The starting design is a nanobody (VHH) modelled against a largely helical face of a 2'-5' RNA ligase family protein from Microbacteriaceae.

Target sequence: MDDARLRPRFVIVGLFQACDPGASFSRGSWPAHVTLAGNFVVDAPPRDLAEAVGSLGLSRTAIPIRFGERAAFGPGRDISVRLVTSSVVTALHDRLADVLETQPGFAADEPAYWRSGYRAHLTLTPAVSVARDETRTLRYVVLSELSREEARVVAAWDLGEAGG

Starting design: QVQLVESGGGVVQAGGSLRLSCAASGSTSNILIMAWYRQAPGNVRRLVAAIFIVLGKTNYEDSVRGRFTISRDNAENTVSLQMNSLKPEDTAIYYCNVIIRLEKNYFSKRSWGQGTQVTVSS

Here is the predicted structure of the unmutated complex.
Amino acid sequence: MDDARLRPRFVIVGLFQACDPGASFSRGSWPAHVTLAGNFVVDAPPRDLAEAVGSLGLSRTAIPIRFGERAAFGPGRDISVRLVTSSVVTALHDRLADVLETQPGFAADEPAYWRSGYRAHLTLTPAVSVARDETRTLRYVVLSELSREEARVVAAWDLGEAGG
Amino acid sequence: QVQLVESGGGVVQAGGSLRLSCAASGSTSNILIMAWYRQAPGNVRRLVAAIFIVLGKTNYEDSVRGRFTISRDNAENTVSLQMNSLKPEDTAIYYCNVIIRLEKNYFSKRSWGQGTQVTVSS
């Protein structure tokens, strides 16, 4: 038995459009998003994790972002991305990490990209493309539980109105 | 902007109890999380217990669950760690930690106490 494969796995992303709790997506058909907390495991029920994340007070200000250079991510450098440089996105990642690191059994799948190694980006796919210098506004934070082929939305938070 | 004053450390025999306290002062209305961490010699600093202020939820490291209780005194902005059934393995420097939401956007600041020694003798 492979107990590591049985642990609940999650990701937290920023979205530009609303997404209902309970919705599921194939890993290849996600809406455009910026990962805010990369894949991680915790030994907590999804509802308990959603309550902890929700306690952070995420409904403050939607986050304008500007897309930058392309880069290649992943072990084979086969994941094409657009980089995002934003102190607000990085601050949100850190706030999420503060809560996640206090959850039972927490471990990030890729510790090198956690905290100081975090590099905000949007993954490019045939269905999802943005140009350099294009701007969009992150309006939602979404917690998803991951399986091999799918992501199921556990909770979503509306970030509120764009700020100054 | 938040100052932390820790108290309650010391030397105790195995099986005994200690209560640590951490009083937060200054700009305390925006505290999100109060926590205790500990660091044994030669080890990294590790979470012991945390309390989420708005939710009131508490989390514990597995090795202390059932023996340690984190609690908050709302009137004095104090977080405490009641440590019962102490073991020599609990010997460490214990640090108070708070996460504070800053005024703008999603920025937060982590603040640490200076640490208090807990020594559990056999």

All structures here are computed, and every verdict on binding is a prediction from the modelled interface, not a measurement. Numbering runs sequentially along each chain and follows no antibody scheme.

From CDR3, Y106 lies among target L58, I63, V88, L92 and L159, while F107, S108 and R110 follow the target helix bearing A91, R95 and D98. Farther along that helix, target V99 and T102 meet a binder patch of I33 in CDR1, framework L47, and A50 and F52 in CDR2. Binder L55 reaches target E51 and S55 on a second helix.

Step 1 is F107S+S108V, in CDR3. F107 rests on target S87, V88 and A91, and both its backbone and S108 hydrogen-bond to target R95. On this prediction, the pair would make binding weaker, and the starting design remains the running best. The variant cannot be placed reliably. Losing the ring's nonpolar cover or the hydroxyl at 108 could each be responsible.

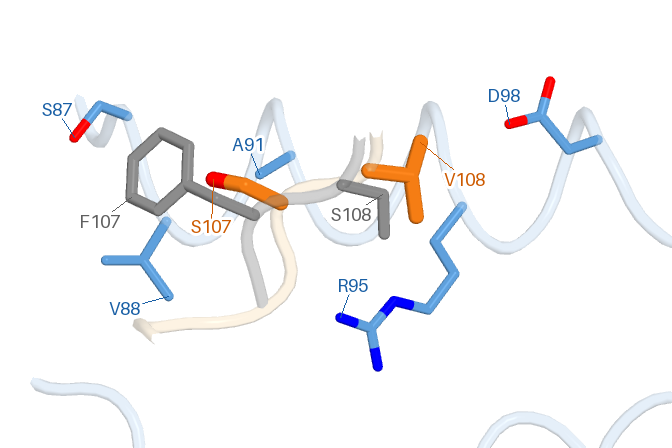
F107S+S108V beside target S87, V88, A91, R95 and D98, with old side chains in gray, new ones in orange and target residues in blue. The close-ups each come from a single predicted structure, whose polar contacts are dashed; only those that persist from model to model count as bonds in the text.

Step 2 is S108T alone, adding a methyl group to the serine that bonds to target R95. In this mutant, predicted target binding is diminished, so serine stays. No dependable pose emerges. Since threonine keeps a hydroxyl, the likely difficulty is its branching next to the backbone.

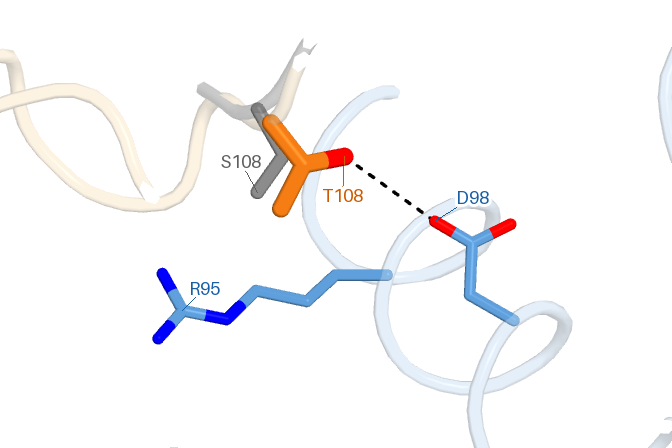
S108T with target R95 and D98.

Step 3 is R101Y. This CDR3 arginine lies against target R60 and R95, close to their positive charges. Introduced into this binder, R101Y is a predicted setback for binding and is dropped. Removing a like charge might seem helpful, but the variant's placement is uncertain and the contacts do not explain the loss.

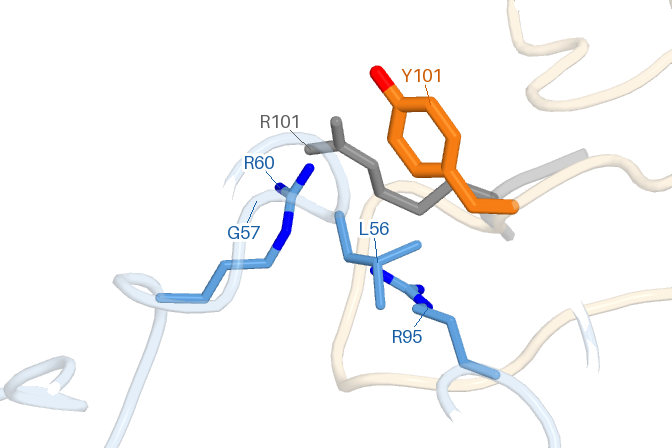
R101Y near target L56, G57, R60 and R95.

Step 4 is F52Y+R110Q. Binder F52 sits on target V99 and T102, and binder R110 forms a salt bridge with target D98 while lying near target R115. With the pair tried, binding to the target drops sharply, per model, and neither is kept. There is no trustworthy structure to inspect. Glutamine cannot preserve the charge pairing, and tyrosine brings a hydroxyl to a mostly nonpolar contact, so either may contribute.

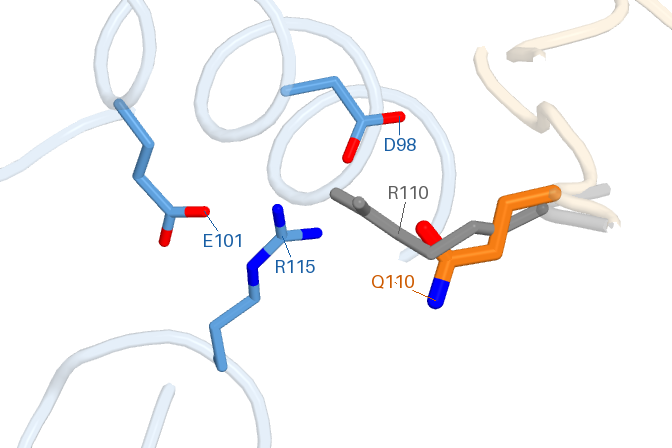
R110Q, overlaid on the earlier design's pose, with target D98, E101 and R115.

Step 5 is V54E, at a CDR2 valine that only grazes target S55. On this prediction, V54E would make binding much stronger, and it becomes the running best. The glutamate itself holds no consistent contact. Elsewhere, binder L32 gains target S55 and L56 and binder I33 gains target T102, while binder F52 leaves target V99 and Y106 loses packing on target L58 and T61. An exposed position may suit a charged residue better than a nonpolar one, and the binder seems to reseat, but no direct contact accounts for the gain.

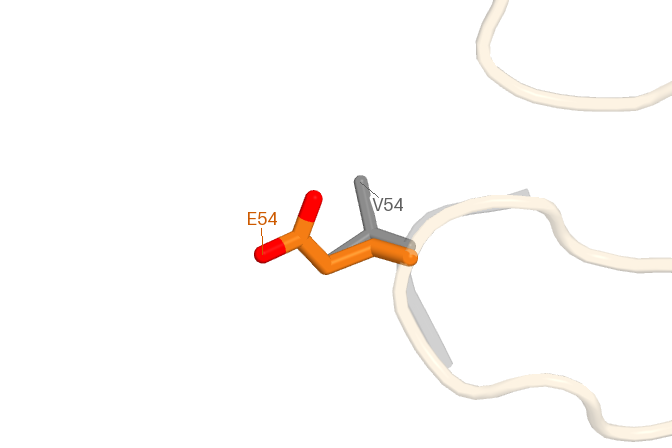
V54E, with the old binder overlaid on the new pose and no target residue near enough to draw.

Step 6 adds I99Q+L102V to the V54E design, both in CDR3. Binder I99 touches target D98 and V99. Binder L102 leans on target L56 and R95, and its backbone hydrogen-bonds to target R60 and the L56 backbone. In this mutant, predicted target binding is greatly diminished, and the pair is set aside. The model finds no convincing placement. A polar amide beside target V99, or a shorter, branched residue in the loop, could each unsettle the fit.

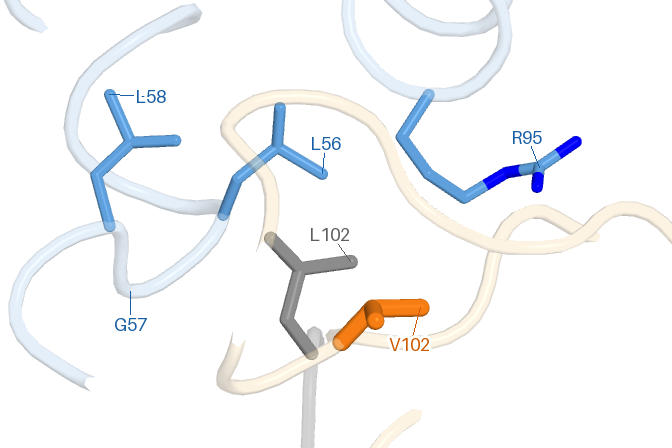
L102V, overlaid on the earlier design's pose, with target L56, G57, L58 and R95.

Step 7 is L55Y, at the CDR2 leucine now resting on target E51. Introduced into this binder, L55Y is a large setback for predicted binding, and leucine stays. The tyrosine hydrogen-bonds to target E51 and lies against E51 and A52. Some contacts return elsewhere, but binder L32 loses target S55, and binder L102 loses both its packing and its backbone bond with target L56. The larger ring probably wins its local contacts by shifting the rest of the binder.

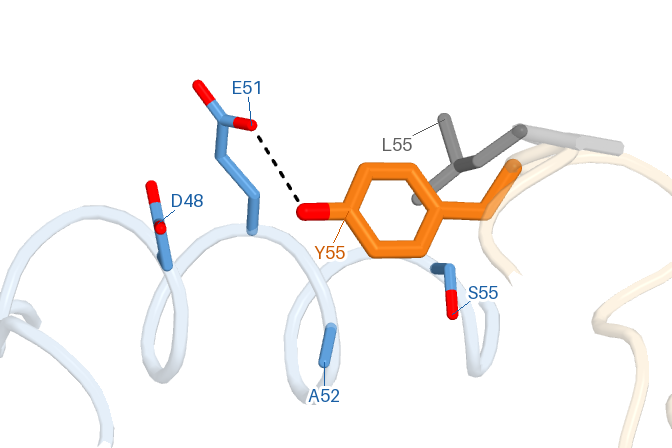
L55Y, with the old binder overlaid on the new pose, beside target D48, E51, A52 and S55.

Step 8 is S108T again, now in the V54E design, where the serine bonds to target R95 through its backbone. With threonine tried here, binding drops steeply, per model, and the running best is unchanged. T108 presses on target R95 and hydrogen-bonds to target D98, and binder K57 gains a salt bridge to target E51. However, the L32 and I33 contacts that arrived with V54E disappear. The extra methyl may tilt the binder enough to draw CDR1 away, a cost the new polar bonds apparently do not repay.

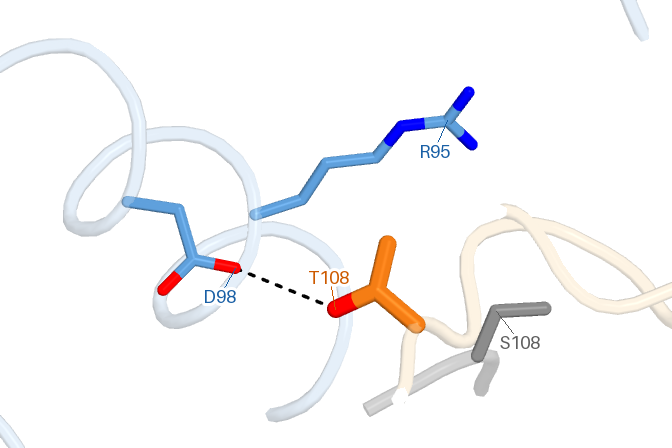
S108T in the V54E design, with target R95 and D98.

Step 9 is F52L, at the CDR2 ring that now touches only target T102. On this prediction, F52L would make binding stronger, and V54E+F52L becomes the running best. The leucine contacts target A52 and V99, bridging the two helices. Binder L32 trades target S55 for R95, binder I33 gains target D98, and binder L55 regains target S55, although binder K57 loses a salt bridge to target D48. A smaller nonpolar side chain probably fits between the helices more easily than a rigid ring.

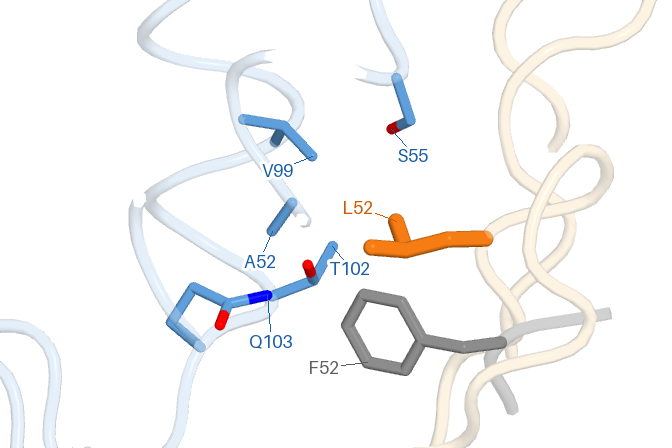
F52L among target A52, S55, V99, T102 and Q103.

Step 10 is N105Q+S108V, in CDR3. N105 touches target V88, and S108 hydrogen-bonds to target R95. In this mutant, computed target binding is diminished, and neither substitution is carried forward. Q105 keeps V88 and reaches target T61, bonding to its backbone. V108 lies against R95 without the hydrogen bond, and binder E103 and Y106 lose contacts with target R60. The valine is a reasonable suspect, since every variant with a branched residue at 108 has fared worse, but this pair does not isolate it.

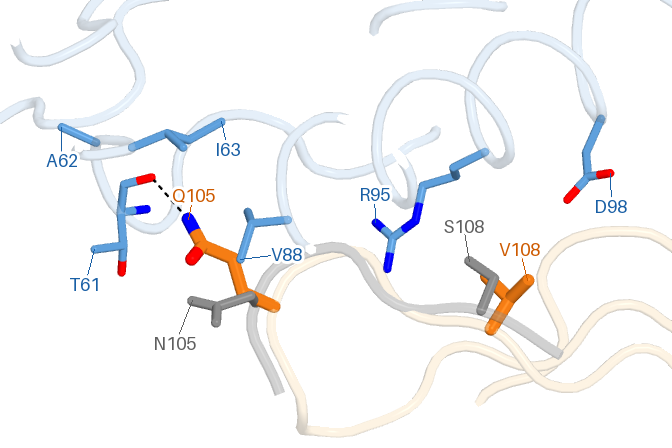
N105Q+S108V with target T61, I63, V88, R95 and D98.

Step 11 is I99L+N105P. In CDR3, I99 rests on target D98 and N105 on target V88. Introduced into this binder, the pair is a predicted improvement for binding, and both join the running best. L99 keeps the D98 contact, P105 moves onto target T61, and binder K57 gains a hydrogen bond to target Q103. Binder R101 no longer presses on target R95, and the backbones of binder E103 and Y106 give up bonds to target R60 and R95, respectively. Proline may steady the turn that presents Y106, or leucine may sit more comfortably against the helix; the credit cannot be divided.

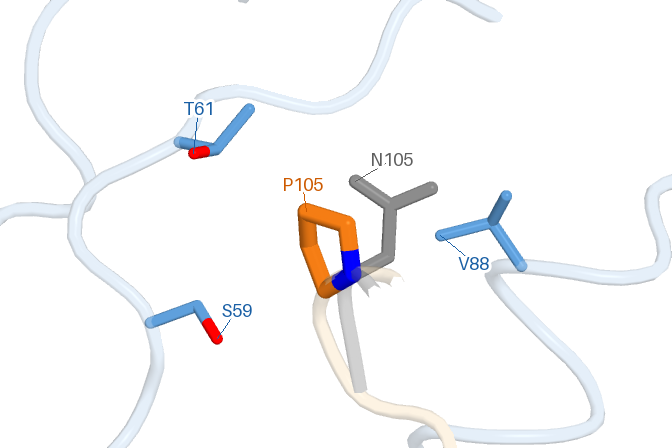
N105P beside target S59, T61 and V88.

Step 12 is Y106P. The tyrosine now nestles among target L58, S59, T61, I63, V88, L92 and L159, hydrogen-bonding to the backbone of S59 and T61. With proline tried, binding to the target drops heavily, per model, and tyrosine stays. No reliable pose remains. Proline probably leaves this pocket largely empty, and a second consecutive proline may also distort the loop.

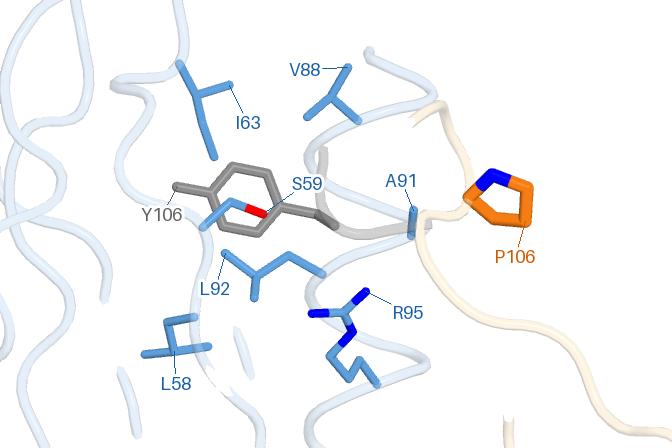
Y106P, overlaid on the earlier design's pose, with target L58, S59, I63, V88 and L92.

Step 13 is L55V, shortening the CDR2 leucine that lies on target E51 and S55. On this prediction, L55V would make binding about the same, and the running best keeps leucine. Valine touches the same target residues, which suggests that a modest aliphatic side chain is enough here.

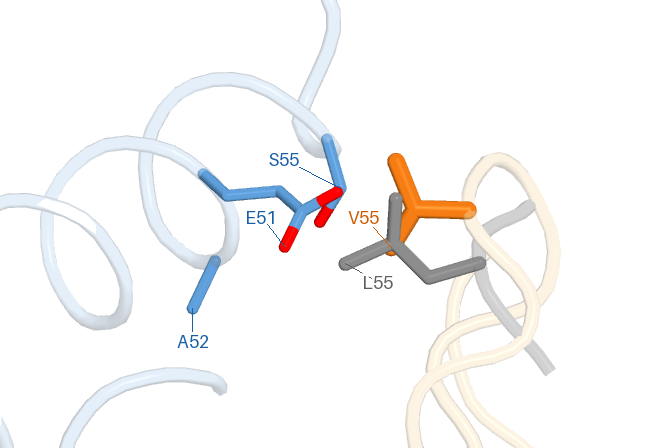
L55V beside target E51, A52 and S55.

Step 14 is Y106E, at the tyrosine that fills the pocket around target I63, V88 and L92 and bonds to the neighbouring target backbone. In this mutant, predicted target binding is greatly diminished, and the substitution is dropped. The variant has no well-defined placement. Glutamate would put a charge among nonpolar side chains and, unlike the tyrosine hydroxyl, cannot normally donate a hydrogen bond. Both plausibly count against it.

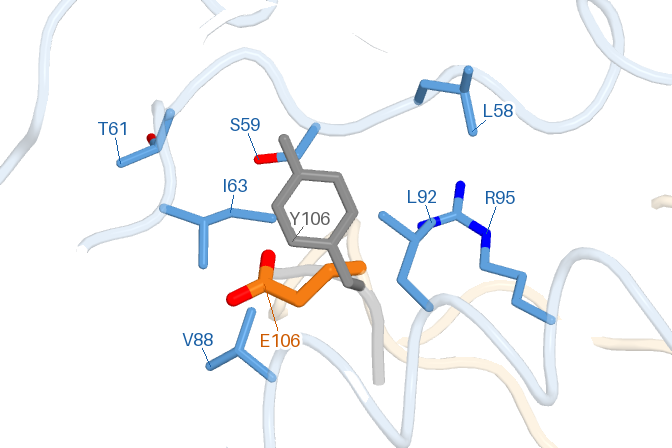
Y106E among target L58, S59, T61, I63, V88 and L92.

Step 15 is L52H, at the binder leucine spanning target A52 and V99. Introduced into this binder, L52H is a large predicted setback for binding, and leucine stays. Histidine exchanges both nonpolar contacts for a hydrogen bond to target S55. Binder L32 and Y37 pick up contacts, but binder I33 loses target D98, L55 loses target S55, and K57 loses target Q103. A polar ring seems a poor match for the space between the helices, even when it finds a bonding partner.

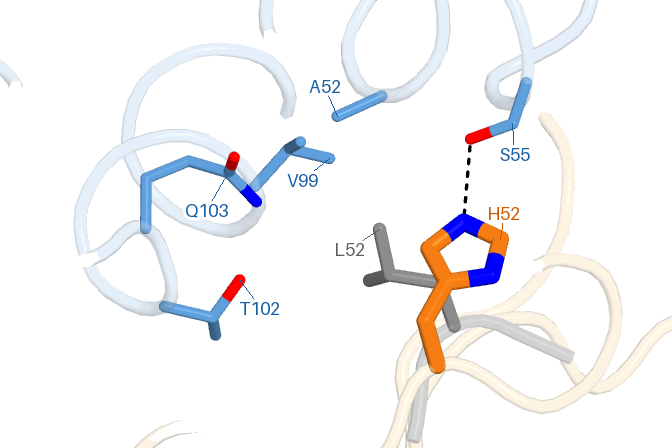
L52H among target A52, S55, V99, T102 and Q103.

Step 16 is L55F, again at the binder leucine on target E51 and S55. With phenylalanine tried, binding drops, per model, and the running best stands. The ring touches the same residues, but nearby binder K57 loses its bond to target Q103. With valine tolerated and both aromatics disfavored, excess bulk is the likely cause.

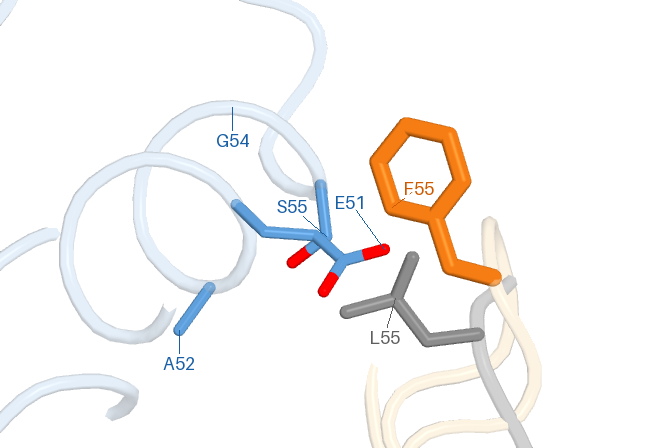
L55F beside target E51, A52, G54 and S55.

Step 17 is L102P+Y106M, in CDR3. Binder L102 by now has no persistent target contact, while Y106 holds its pocket and its bonds to the backbone of target S59 and T61. On this prediction, the pair would make binding much weaker, and it is not kept. The modelled placement is too uncertain to read. Methionine is nonpolar but lacks the ring and hydroxyl, which fits the other losses at 106, although proline at 102 could also bend the loop out of shape.

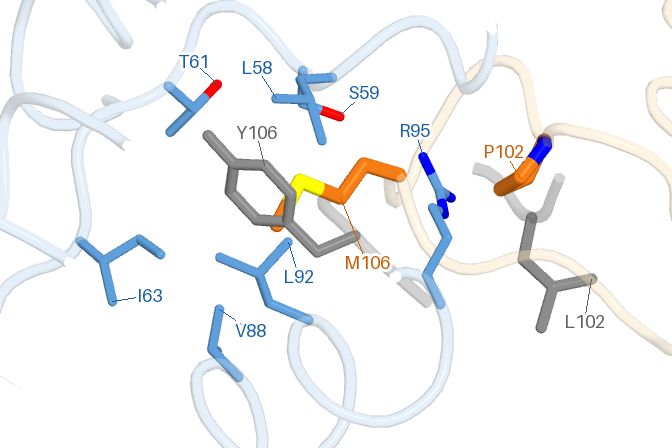
L102P+Y106M, overlaid on the earlier design's pose, with target L58, S59, T61, I63, V88 and L92.

The best design overall is F52L+V54E+I99L+N105P. Its interface is modelled with confidence, and it is predicted to bind far better than the starting design.

Final design: QVQLVESGGGVVQAGGSLRLSCAASGSTSNILIMAWYRQAPGNVRRLVAAILIELGKTNYEDSVRGRFTISRDNAENTVSLQMNSLKPEDTAIYYCNVLIRLEKPYFSKRSWGQGTQVTVSS

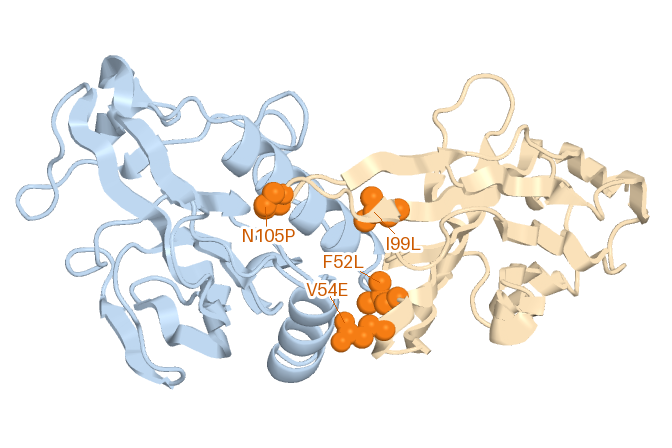
The whole final complex, with the target in pale blue, the binder in pale orange and side chains that differ from the start as orange spheres.

Against this target, the predictions favor a CDR3 anchored by tyrosine at 106, with its ring among target L58, I63, V88, L92 and L159 and its hydroxyl available to the loop backbone. Every variant lacking it fares far worse. Along the adjacent helix they favor a small serine at 108 facing target R95. The best design also keeps F107 over target S87, V88 and A91, and R110 paired with target D98, though these were changed only alongside other substitutions. Arginine is preferred to tyrosine at binder 101, and binder L99 and P105 are favored as a pair.

In CDR2, the predictions favor leucine at 52 between target A52 and V99, leucine or valine at 55, and glutamate over valine at 54, which lies against target S55 in the final model. Binder I33, L47 and A50, never varied, supply nonpolar cover for target T102. The predictions disfavor histidine at binder 52, aromatic bulk at 55 and branching at 108. A new hydrogen bond is not enough to justify a substitution: L55Y, S108T and L52H each make one, yet each loses packing elsewhere and is predicted to bind more weakly.